# Antibody variants against a cyanobacterial anti-sigma factor antagonist

The antibody Fv described here covered a surface of helices and adjoining loops on an anti-sigma factor antagonist from Cyanobacteriota. All structures and binding outcomes were predicted by computation, and none was measured experimentally.

Target sequence: MFHFTGQLDAYSEKQFLSYVTDVLKANASPTVLDLSKIDFLDSSGLGALVQLAKQCKDAKRSFVMVGNARVTQTVKLVRLEEFLHLVNDLQTAFTQLAA

Starting Fv: VH: QVQLVQSGAEVKKPGASVKVSCKAFGYTFTSHFIHWVRQAPGQGLEWVGWISPKRGNTNYAQKFQGRVTMTRDTSISTAYMELSRLRSDDTAVYYCARPNELPFGFPIWGQGTMVTVSS VL: DIQMTQSPSSVSASVGDRVTIACRASESIYALLNWYQQRPGKAPQLLIYAAAKLESGVPSRFSGSGSGTDFTLTINSLQPEDFATYYCQQDFRSRKTFGGGTKLEIK

Here is the predicted structure of the unmutated complex.
Amino acid sequence: MFHFTGQLDAYSEKQFLSYVTDVLKANASPTVLDLSKIDFLDSSGLGALVQLAKQCKDAKRSFVMVGNARVTQTVKLVRLEEFLHLVNDLQTAFTQLAA
Amino acid sequence: QVQLVQSGAEVKKPGASVKVSCKAFGYTFTSHFIHWVRQAPGQGLEWVGWISPKRGNTNYAQKFQGRVTMTRDTSISTAYMELSRLRSDDTAVYYCARPNELPFGFPIWGQGTMVTVSS
Amino acid sequence: DIQMTQSPSSVSASVGDRVTIACRASESIYALLNWYQQRPGKAPQLLIYAAAKLESGVPSRFSGSGSGTDFTLTINSLQPEDFATYYCQQDFRSRKTFGGGTKLEIK
Repeated sequence: MFHFTGQLDAYSEKQFLSYVTDVLKANASPTVLDLSKIDFLDSSGLGALVQLAKQCKDAKRSFVMVGNARVTQTVKLVRLEEFLHLVNDLQTAFTQLAA
Repeated sequence: QVQLVQSGAEVKKPGASVKVSCKAFGYTFTSHFIHWVRQAPGQGLEWVGWISPKRGNTNYAQKFQGRVTMTRDTSISTAYMELSRLRSDDTAVYYCARPNELPFGFPIWGQGTMVTVSS
Repeated sequence: DIQMTQSPSSVSASVGDRVTIACRASESIYALLNWYQQRPGKAPQLLIYAAAKLESGVPSRFSGSGSGTDFTLTINSLQPEDFATYYCQQDFRSRKTFGGGTKLEIK
């Protein structure tokens, strides 16, 4: 499980991807990405989320993302909520992974 | 109203440097990245790079690595792009641009700065 | 970096025509593509963001479609003021790239 705060944008995207990729190489567990406390997201940050979700899909690893109002607004504008498995809270995320 | 105002036209000789300014009005300067885009006469748009005014870090197109430097002065809400070792194919209009409040595209552009490099 | 290829490089059309401009990305950019209009001597103006969303104030005769690698800009019922050059631009990576442009000439 990953909990992120602050900003996910053009500045932070590489650091984000590098960190998550390194942790995922170390284990095979389903990925829960908790963005409920992110306070900023731009198109580059969204691109990073898509790259991570694709890596998980290619590796046949379950992926679920927890958003907030800002994350949800941005993701829905480009219609990626289904691809990113966007849910509203951690309880829903764990329920989906247990099913 | 949100506005980007650029410095005036410049004429330079090959081998010189040019520094273009972009002053921001009507918003908090540190809240958005500033992108630079150029256009040679009769040619298309070419992305040069961005600067984060908040952090001062940059990212440049590979073509400009080693010749471009982007800086800013937060006290006067101004971004700068400096291009060194100028050659004739650097003749272009140079634009600064800012992304939207919704984080897609560049709705806000400066008026452009013509840089002419001739012997 | 992601290569953006536009076609055609130029097109001539009459007022009232429907015009379609294509843009292809070298890898999937999902829906993170923008379209700009540039009139001669002016800065570019954002027309469409996120592949299909119209920027505020853009006439409804403009529309965008596509996802992945293939995108189109469509102008229905072409007007004289639509004489301009049109650029696509990927917004998926931190390093942005533009297409080569399509010049639209009105007959």

Numbering is sequential along each chain, and antibody residues are marked heavy-chain or light-chain. Each design was made from, and compared with, the best so far, called the working design.

## The heavy-chain contacts and CDR-L3

Heavy-chain W50L replaced a CDR-H2 tryptophan that lay against target A10 and Y11. The design ranked about level with the start and was not kept. Leucine only grazed target A10, suggesting that the large ring's contacts contributed little.

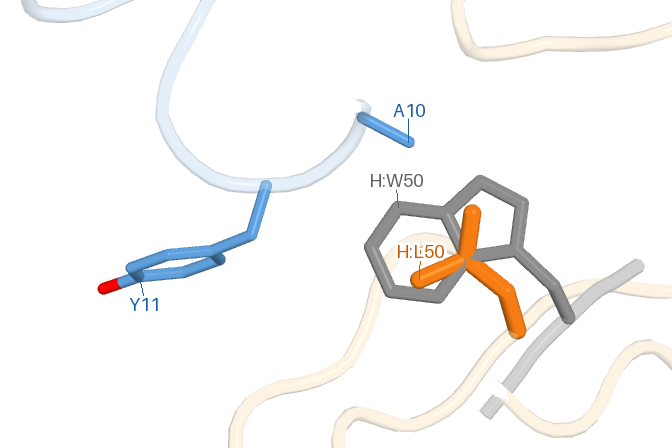
Heavy-chain W50L beside target A10 and Y11, with the old side chain gray, the new one orange and target residues blue. Only one of the repeated predictions is pictured each time, with dashes for its possible hydrogen bonds; the text follows the consensus of the predictions, so the two can differ.

Heavy-chain F104S changed a CDR-H3 phenylalanine seated among target S43, L46, T74, L77 and V78. It came out behind in the prediction. No reliable complex was obtained, but a small, polar serine would probably cover this largely hydrophobic patch poorly.

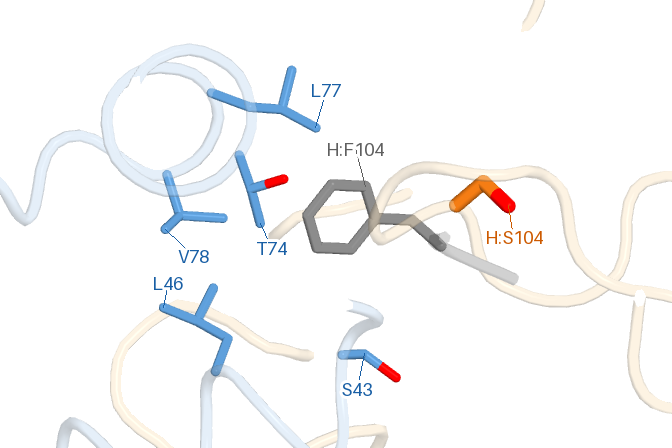
Heavy-chain F104S with target S43, L46, T74, L77 and V78.

Light-chain F92L and S94Q were made together in CDR-L3. The phenylalanine had rested on target G47, V50 and Q51, while the serine touched target A10 and hydrogen-bonded through its backbone to E13. The pair ranked worse. Its placement was uncertain, and neither replacement could be blamed individually.

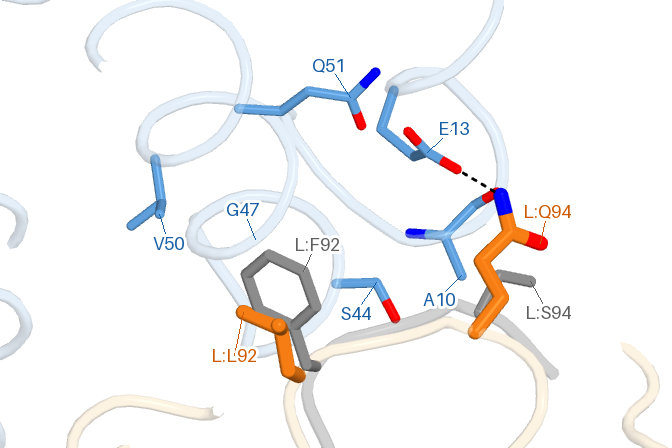
Light-chain F92L and S94Q with target A10, E13, G47, V50 and Q51.

Heavy-chain F104V put valine in place of the ring that contacted target S43, L46, T74, L77 and V78. The modelled interaction got weaker, and the start remained the working design. The new contacts could not be established, but the serine and valine results together suggested that this site needed size or aromatic shape beyond hydrophobicity alone.

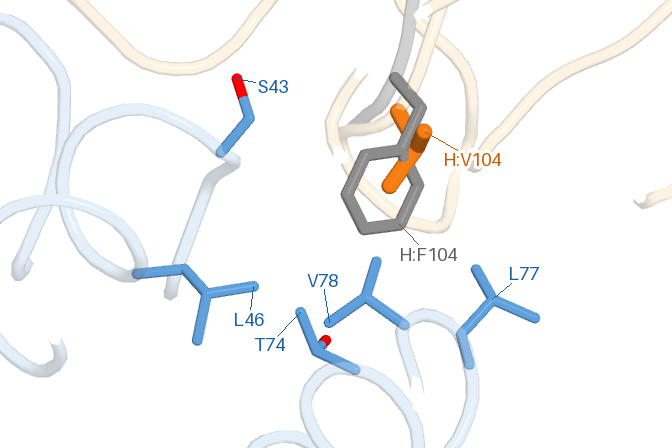
Heavy-chain F104V among target S43, L46, T74, L77 and V78.

## CDR-L2 and the polar contacts

Light-chain K53R exchanged a CDR-L2 lysine that touched target L77 and lay near the similarly charged R79. This design came out far ahead in the prediction and became the working design. Arginine kept both features and added a hydrogen bond to the target L77 backbone, plausibly because its guanidinium group reaches farther and offers more donors. Contacts also shifted elsewhere: light-chain L32 met target L46, for example, while heavy-chain P103 lost its backbone hydrogen bond with target S43.

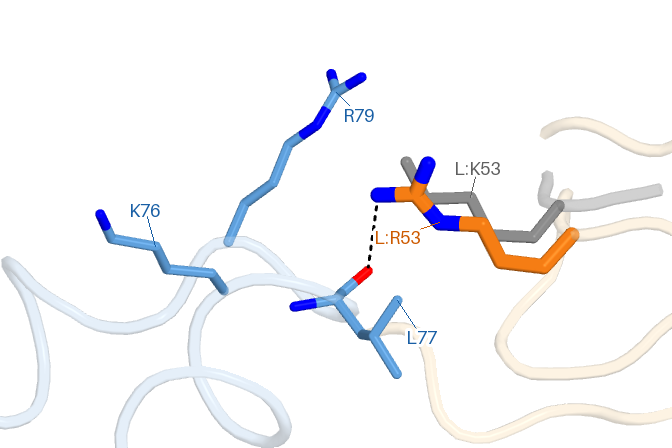
Light-chain K53R beside target K76, L77 and R79.

Light-chain R53E reversed the charge of that arginine, which bonded to the target L77 backbone near R79. The design ranked far worse. Glutamate formed a salt bridge with target R79 but could not donate the backbone hydrogen bond, which apparently mattered more than complementary charge.

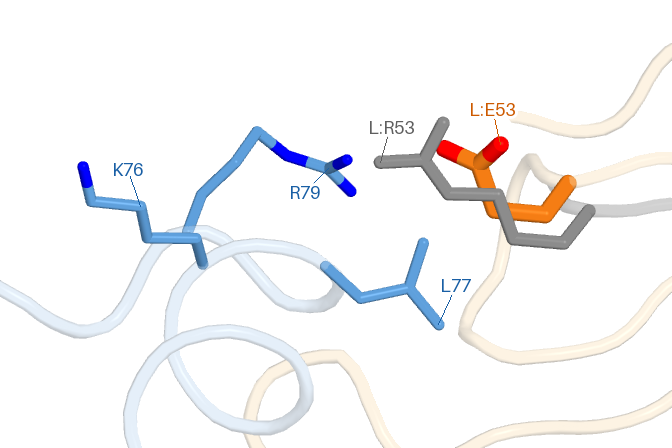
Light-chain R53E beside target K76, L77 and R79.

Heavy-chain R55D was combined with light-chain K96Y. The arginine had leaned on target Y11, and the lysine had hydrogen-bonded to target S44. The modelled interaction became much weaker, with no dependable structure. An acid near target D9 or a bulky ring near target S44 might have been responsible, but the effects were not separated.

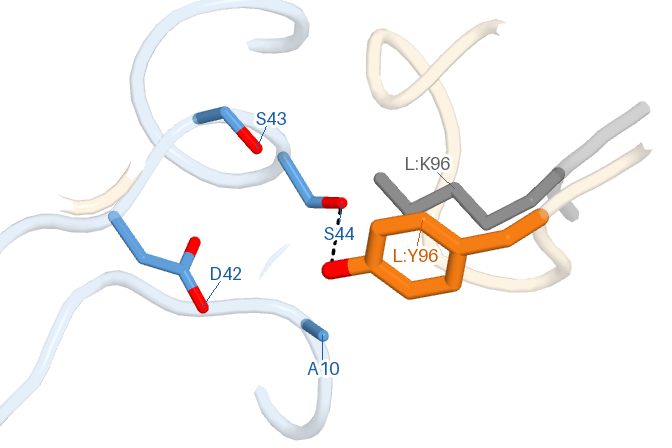
Light-chain K96Y with target A10, D42, S43 and S44.

Light-chain S94K replaced a serine that touched target A10 and hydrogen-bonded to E13 through both backbone and side chain. It ranked worse. Lysine still met target A10 but traded those bonds for a salt bridge with E13, which perhaps did not repay the cost of restraining a long, flexible side chain.

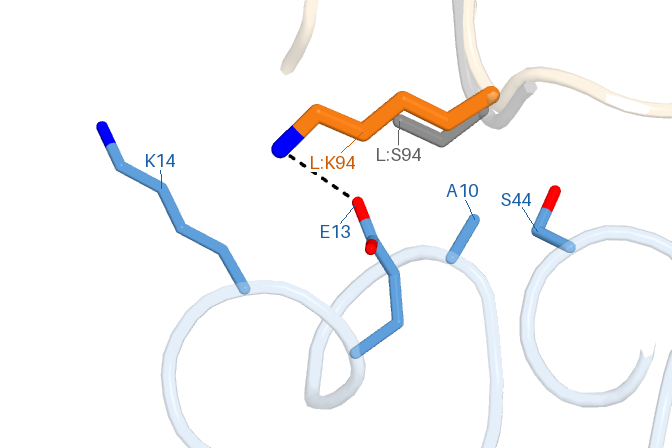
Light-chain S94K with target A10, E13, K14 and S44.

## CDR-H3 and the surroundings of target L77

Heavy-chain L102N and light-chain Y49F altered a leucine lying on target Q73 and L77 and a framework tyrosine that only brushed target L77. The pair ranked better and was carried forward. Both new side chains rested against target L77, and the contact with Q73 was gone. Asparagine may have suited a partly polar setting, although the contacts offered no clear explanation.

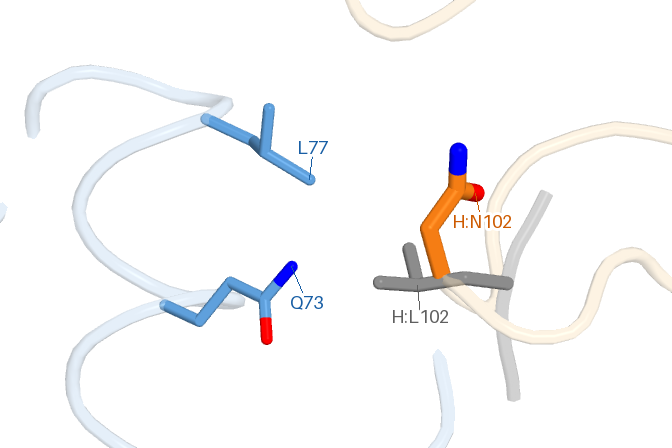
Heavy-chain L102N beside target Q73 and L77.

Light-chain F49Y returned the hydroxyl to the ring touching target L77. The ranking was essentially unchanged, so the working design retained phenylalanine. Tyrosine made the same contact, implying that heavy-chain L102N had supplied most of the preceding gain.

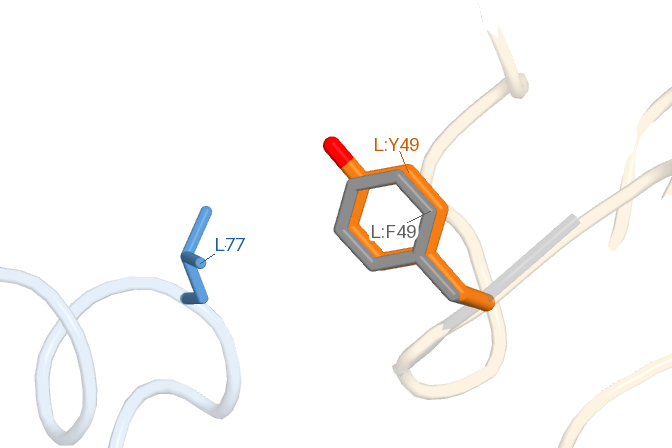
Light-chain F49Y beside target L77.

Heavy-chain P103Q accompanied light-chain R53N. The proline had contacted target D42 and T74, and the arginine by now hydrogen-bonded to the backbones of target K76 and L77. This design fell far behind in the prediction. Glutamine lay against target F40 and D42, while asparagine kept only the bond to target L77. Lost proline rigidity, the shorter reach of asparagine, or both could have accounted for the decline.

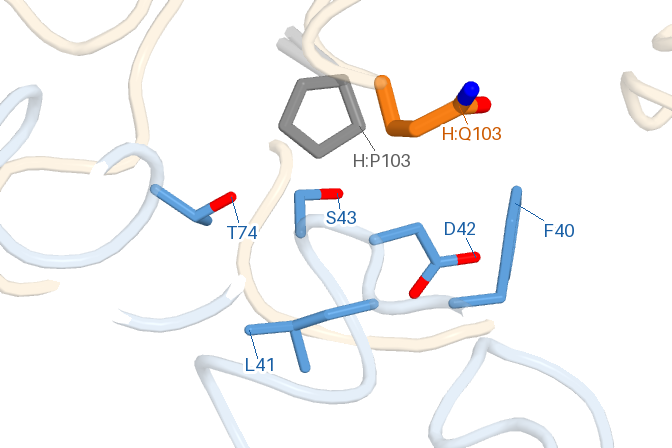
Heavy-chain P103Q with target F40, D42 and T74.

Heavy-chain P103I and light-chain A50L replaced the same proline, on target D42 and T74, and an alanine just within reach of target L77 and V78. The design ranked much worse and could not be placed reliably. A changed loop shape or crowding by leucine was possible, but neither was tested alone.

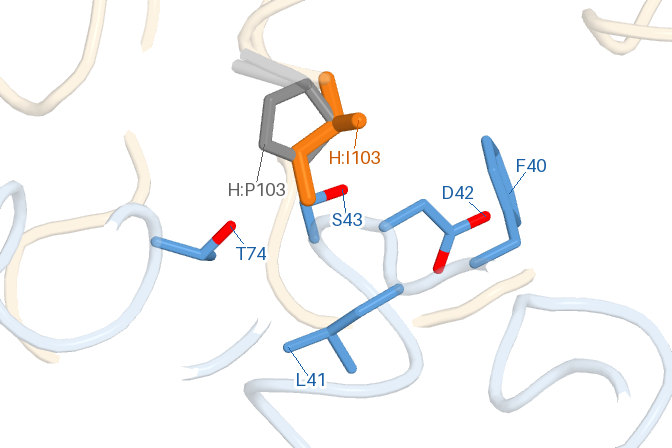
Heavy-chain P103I with target F40, D42 and T74.

## The target's N-terminal loop and central helix

Light-chain R93F changed an arginine in marginal contact with target E13, S44 and Q51. The modelled interaction held about steady, and the replacement was not retained. Phenylalanine likewise only skimmed target S44 and Q51, consistent with a minor role for this side chain.

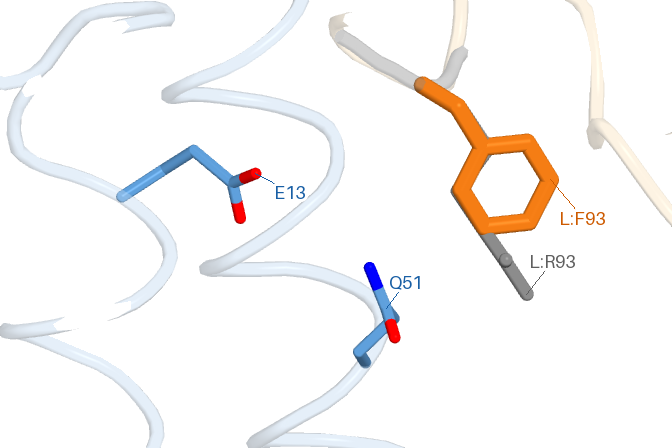
Light-chain R93F near target E13 and Q51.

Heavy-chain F33H and K54Q replaced a ring lying on target D9, A10 and Y11 and a lysine that scarcely reached target Q7. The pair ranked about the same and was set aside. Histidine made only light contacts, and glutamine hydrogen-bonded to target Q7 as heavy-chain R55 lost its own bond there. The changes may have been individually small or may have cancelled.

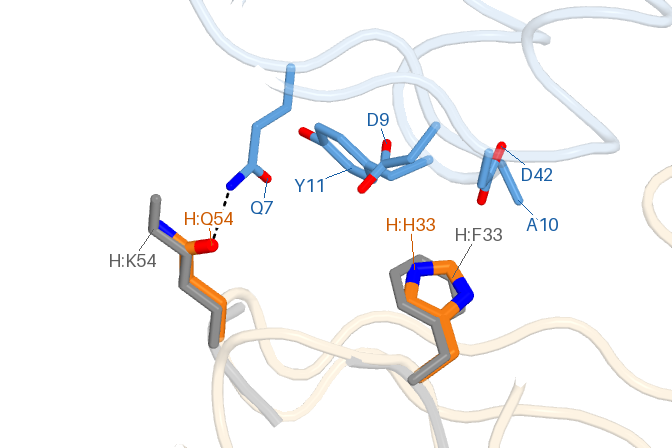
Heavy-chain F33H and K54Q with target Q7, D9, A10 and Y11.

Heavy-chain F104I was paired with light-chain F92W. The former ring had sat among target S43, L46, T74, L77 and V78, and the latter on target G47, V50 and Q51. The prediction put this design far behind, without a trustworthy arrangement of the complex. The loss agreed with the earlier heavy-chain F104 replacements, though the larger tryptophan might also have contributed.

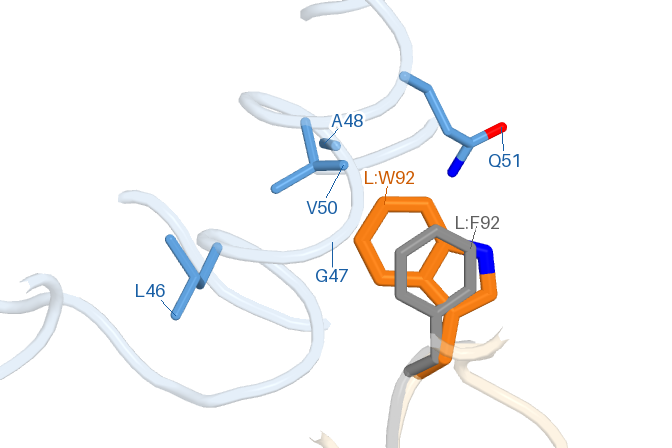
Light-chain F92W, laid onto the earlier design's pose, with target G47, V50 and Q51.

## CDR-L2 and CDR-L1 over the target helices

Light-chain R53Y replaced the arginine bonded to the backbones of target K76 and L77. The modelled interaction weakened. Tyrosine still touched and hydrogen-bonded to target L77, and it removed the like-charge pairing with R79, but it missed K76. Backbone bonding again seemed to outweigh charge repulsion.

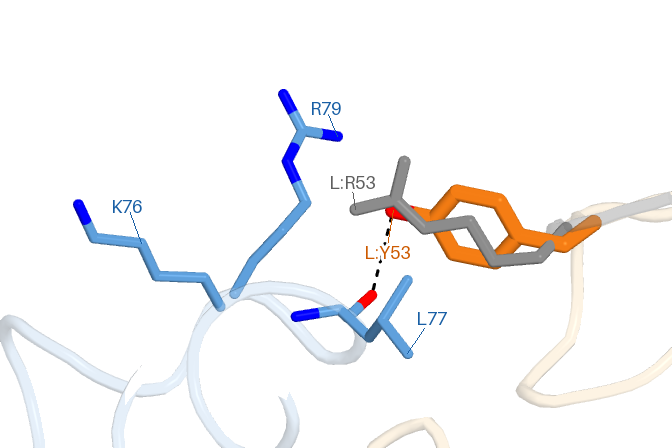
Light-chain R53Y beside target K76, L77 and R79.

Light-chain A31V enlarged a CDR-L1 alanine resting on target V78. It came out roughly even, leaving the working design unchanged. Valine touched the same residue, so its extra bulk apparently found little more to cover.

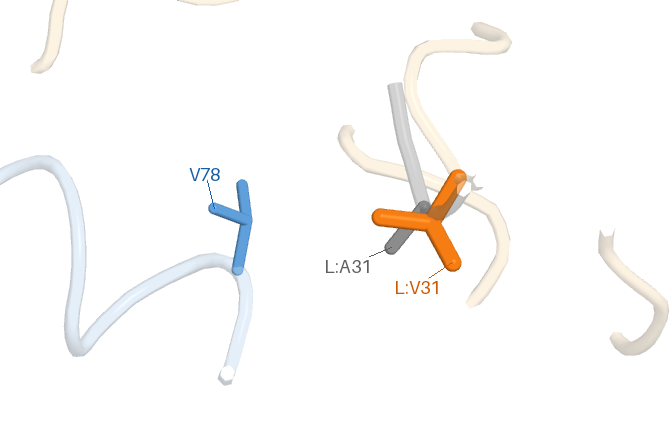
Light-chain A31V beside target V78.

Light-chain L32F exchanged a leucine that contacted target S43 and V78. The design ranked better and was adopted. Phenylalanine kept those contacts and extended across target L46, G47 and V50, probably because glycine left room for a flat ring against the helix. The gain came despite losses elsewhere, including a hydrogen bond from light-chain D91 to target S43.

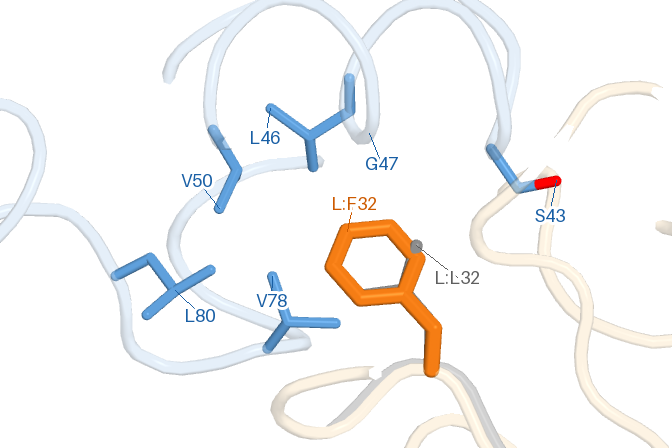
Light-chain L32F with target S43, L46, G47, V50 and V78.

## The whole interface

The best design carried heavy-chain L102N and light-chain L32F, Y49F and K53R. It ranked far better than the start, and its interface was predicted with confidence.

Final Fv: VH: QVQLVQSGAEVKKPGASVKVSCKAFGYTFTSHFIHWVRQAPGQGLEWVGWISPKRGNTNYAQKFQGRVTMTRDTSISTAYMELSRLRSDDTAVYYCARPNENPFGFPIWGQGTMVTVSS VL: DIQMTQSPSSVSASVGDRVTIACRASESIYAFLNWYQQRPGKAPQLLIFAAARLESGVPSRFSGSGSGTDFTLTINSLQPEDFATYYCQQDFRSRKTFGGGTKLEIK

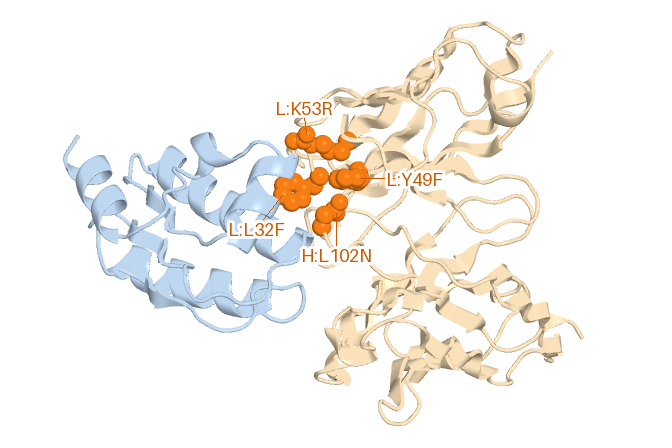
The whole final complex, with the target pale blue, the binder pale orange and side chains differing from the start as orange spheres.

The predictions favored aromatic coverage of the target's helical face, with phenylalanine at heavy-chain 104 and light-chain 32. They also favored arginine at light-chain 53, which donated hydrogen bonds to the backbones of target K76 and L77, and, by inference, asparagine at heavy-chain 102. Serine was preferred to lysine at light-chain 94. Heavy-chain R55 and P103 and light-chain A50, F92 and K96 appeared worth retaining, although that evidence came only from paired replacements. Heavy-chain 33, 50 and 54 and light-chain 31, 49 and 93 tolerated the changes tried. The predictions argued chiefly against shrinking heavy-chain F104 and against giving up well-placed hydrogen bonds for a salt bridge to target R79 or E13.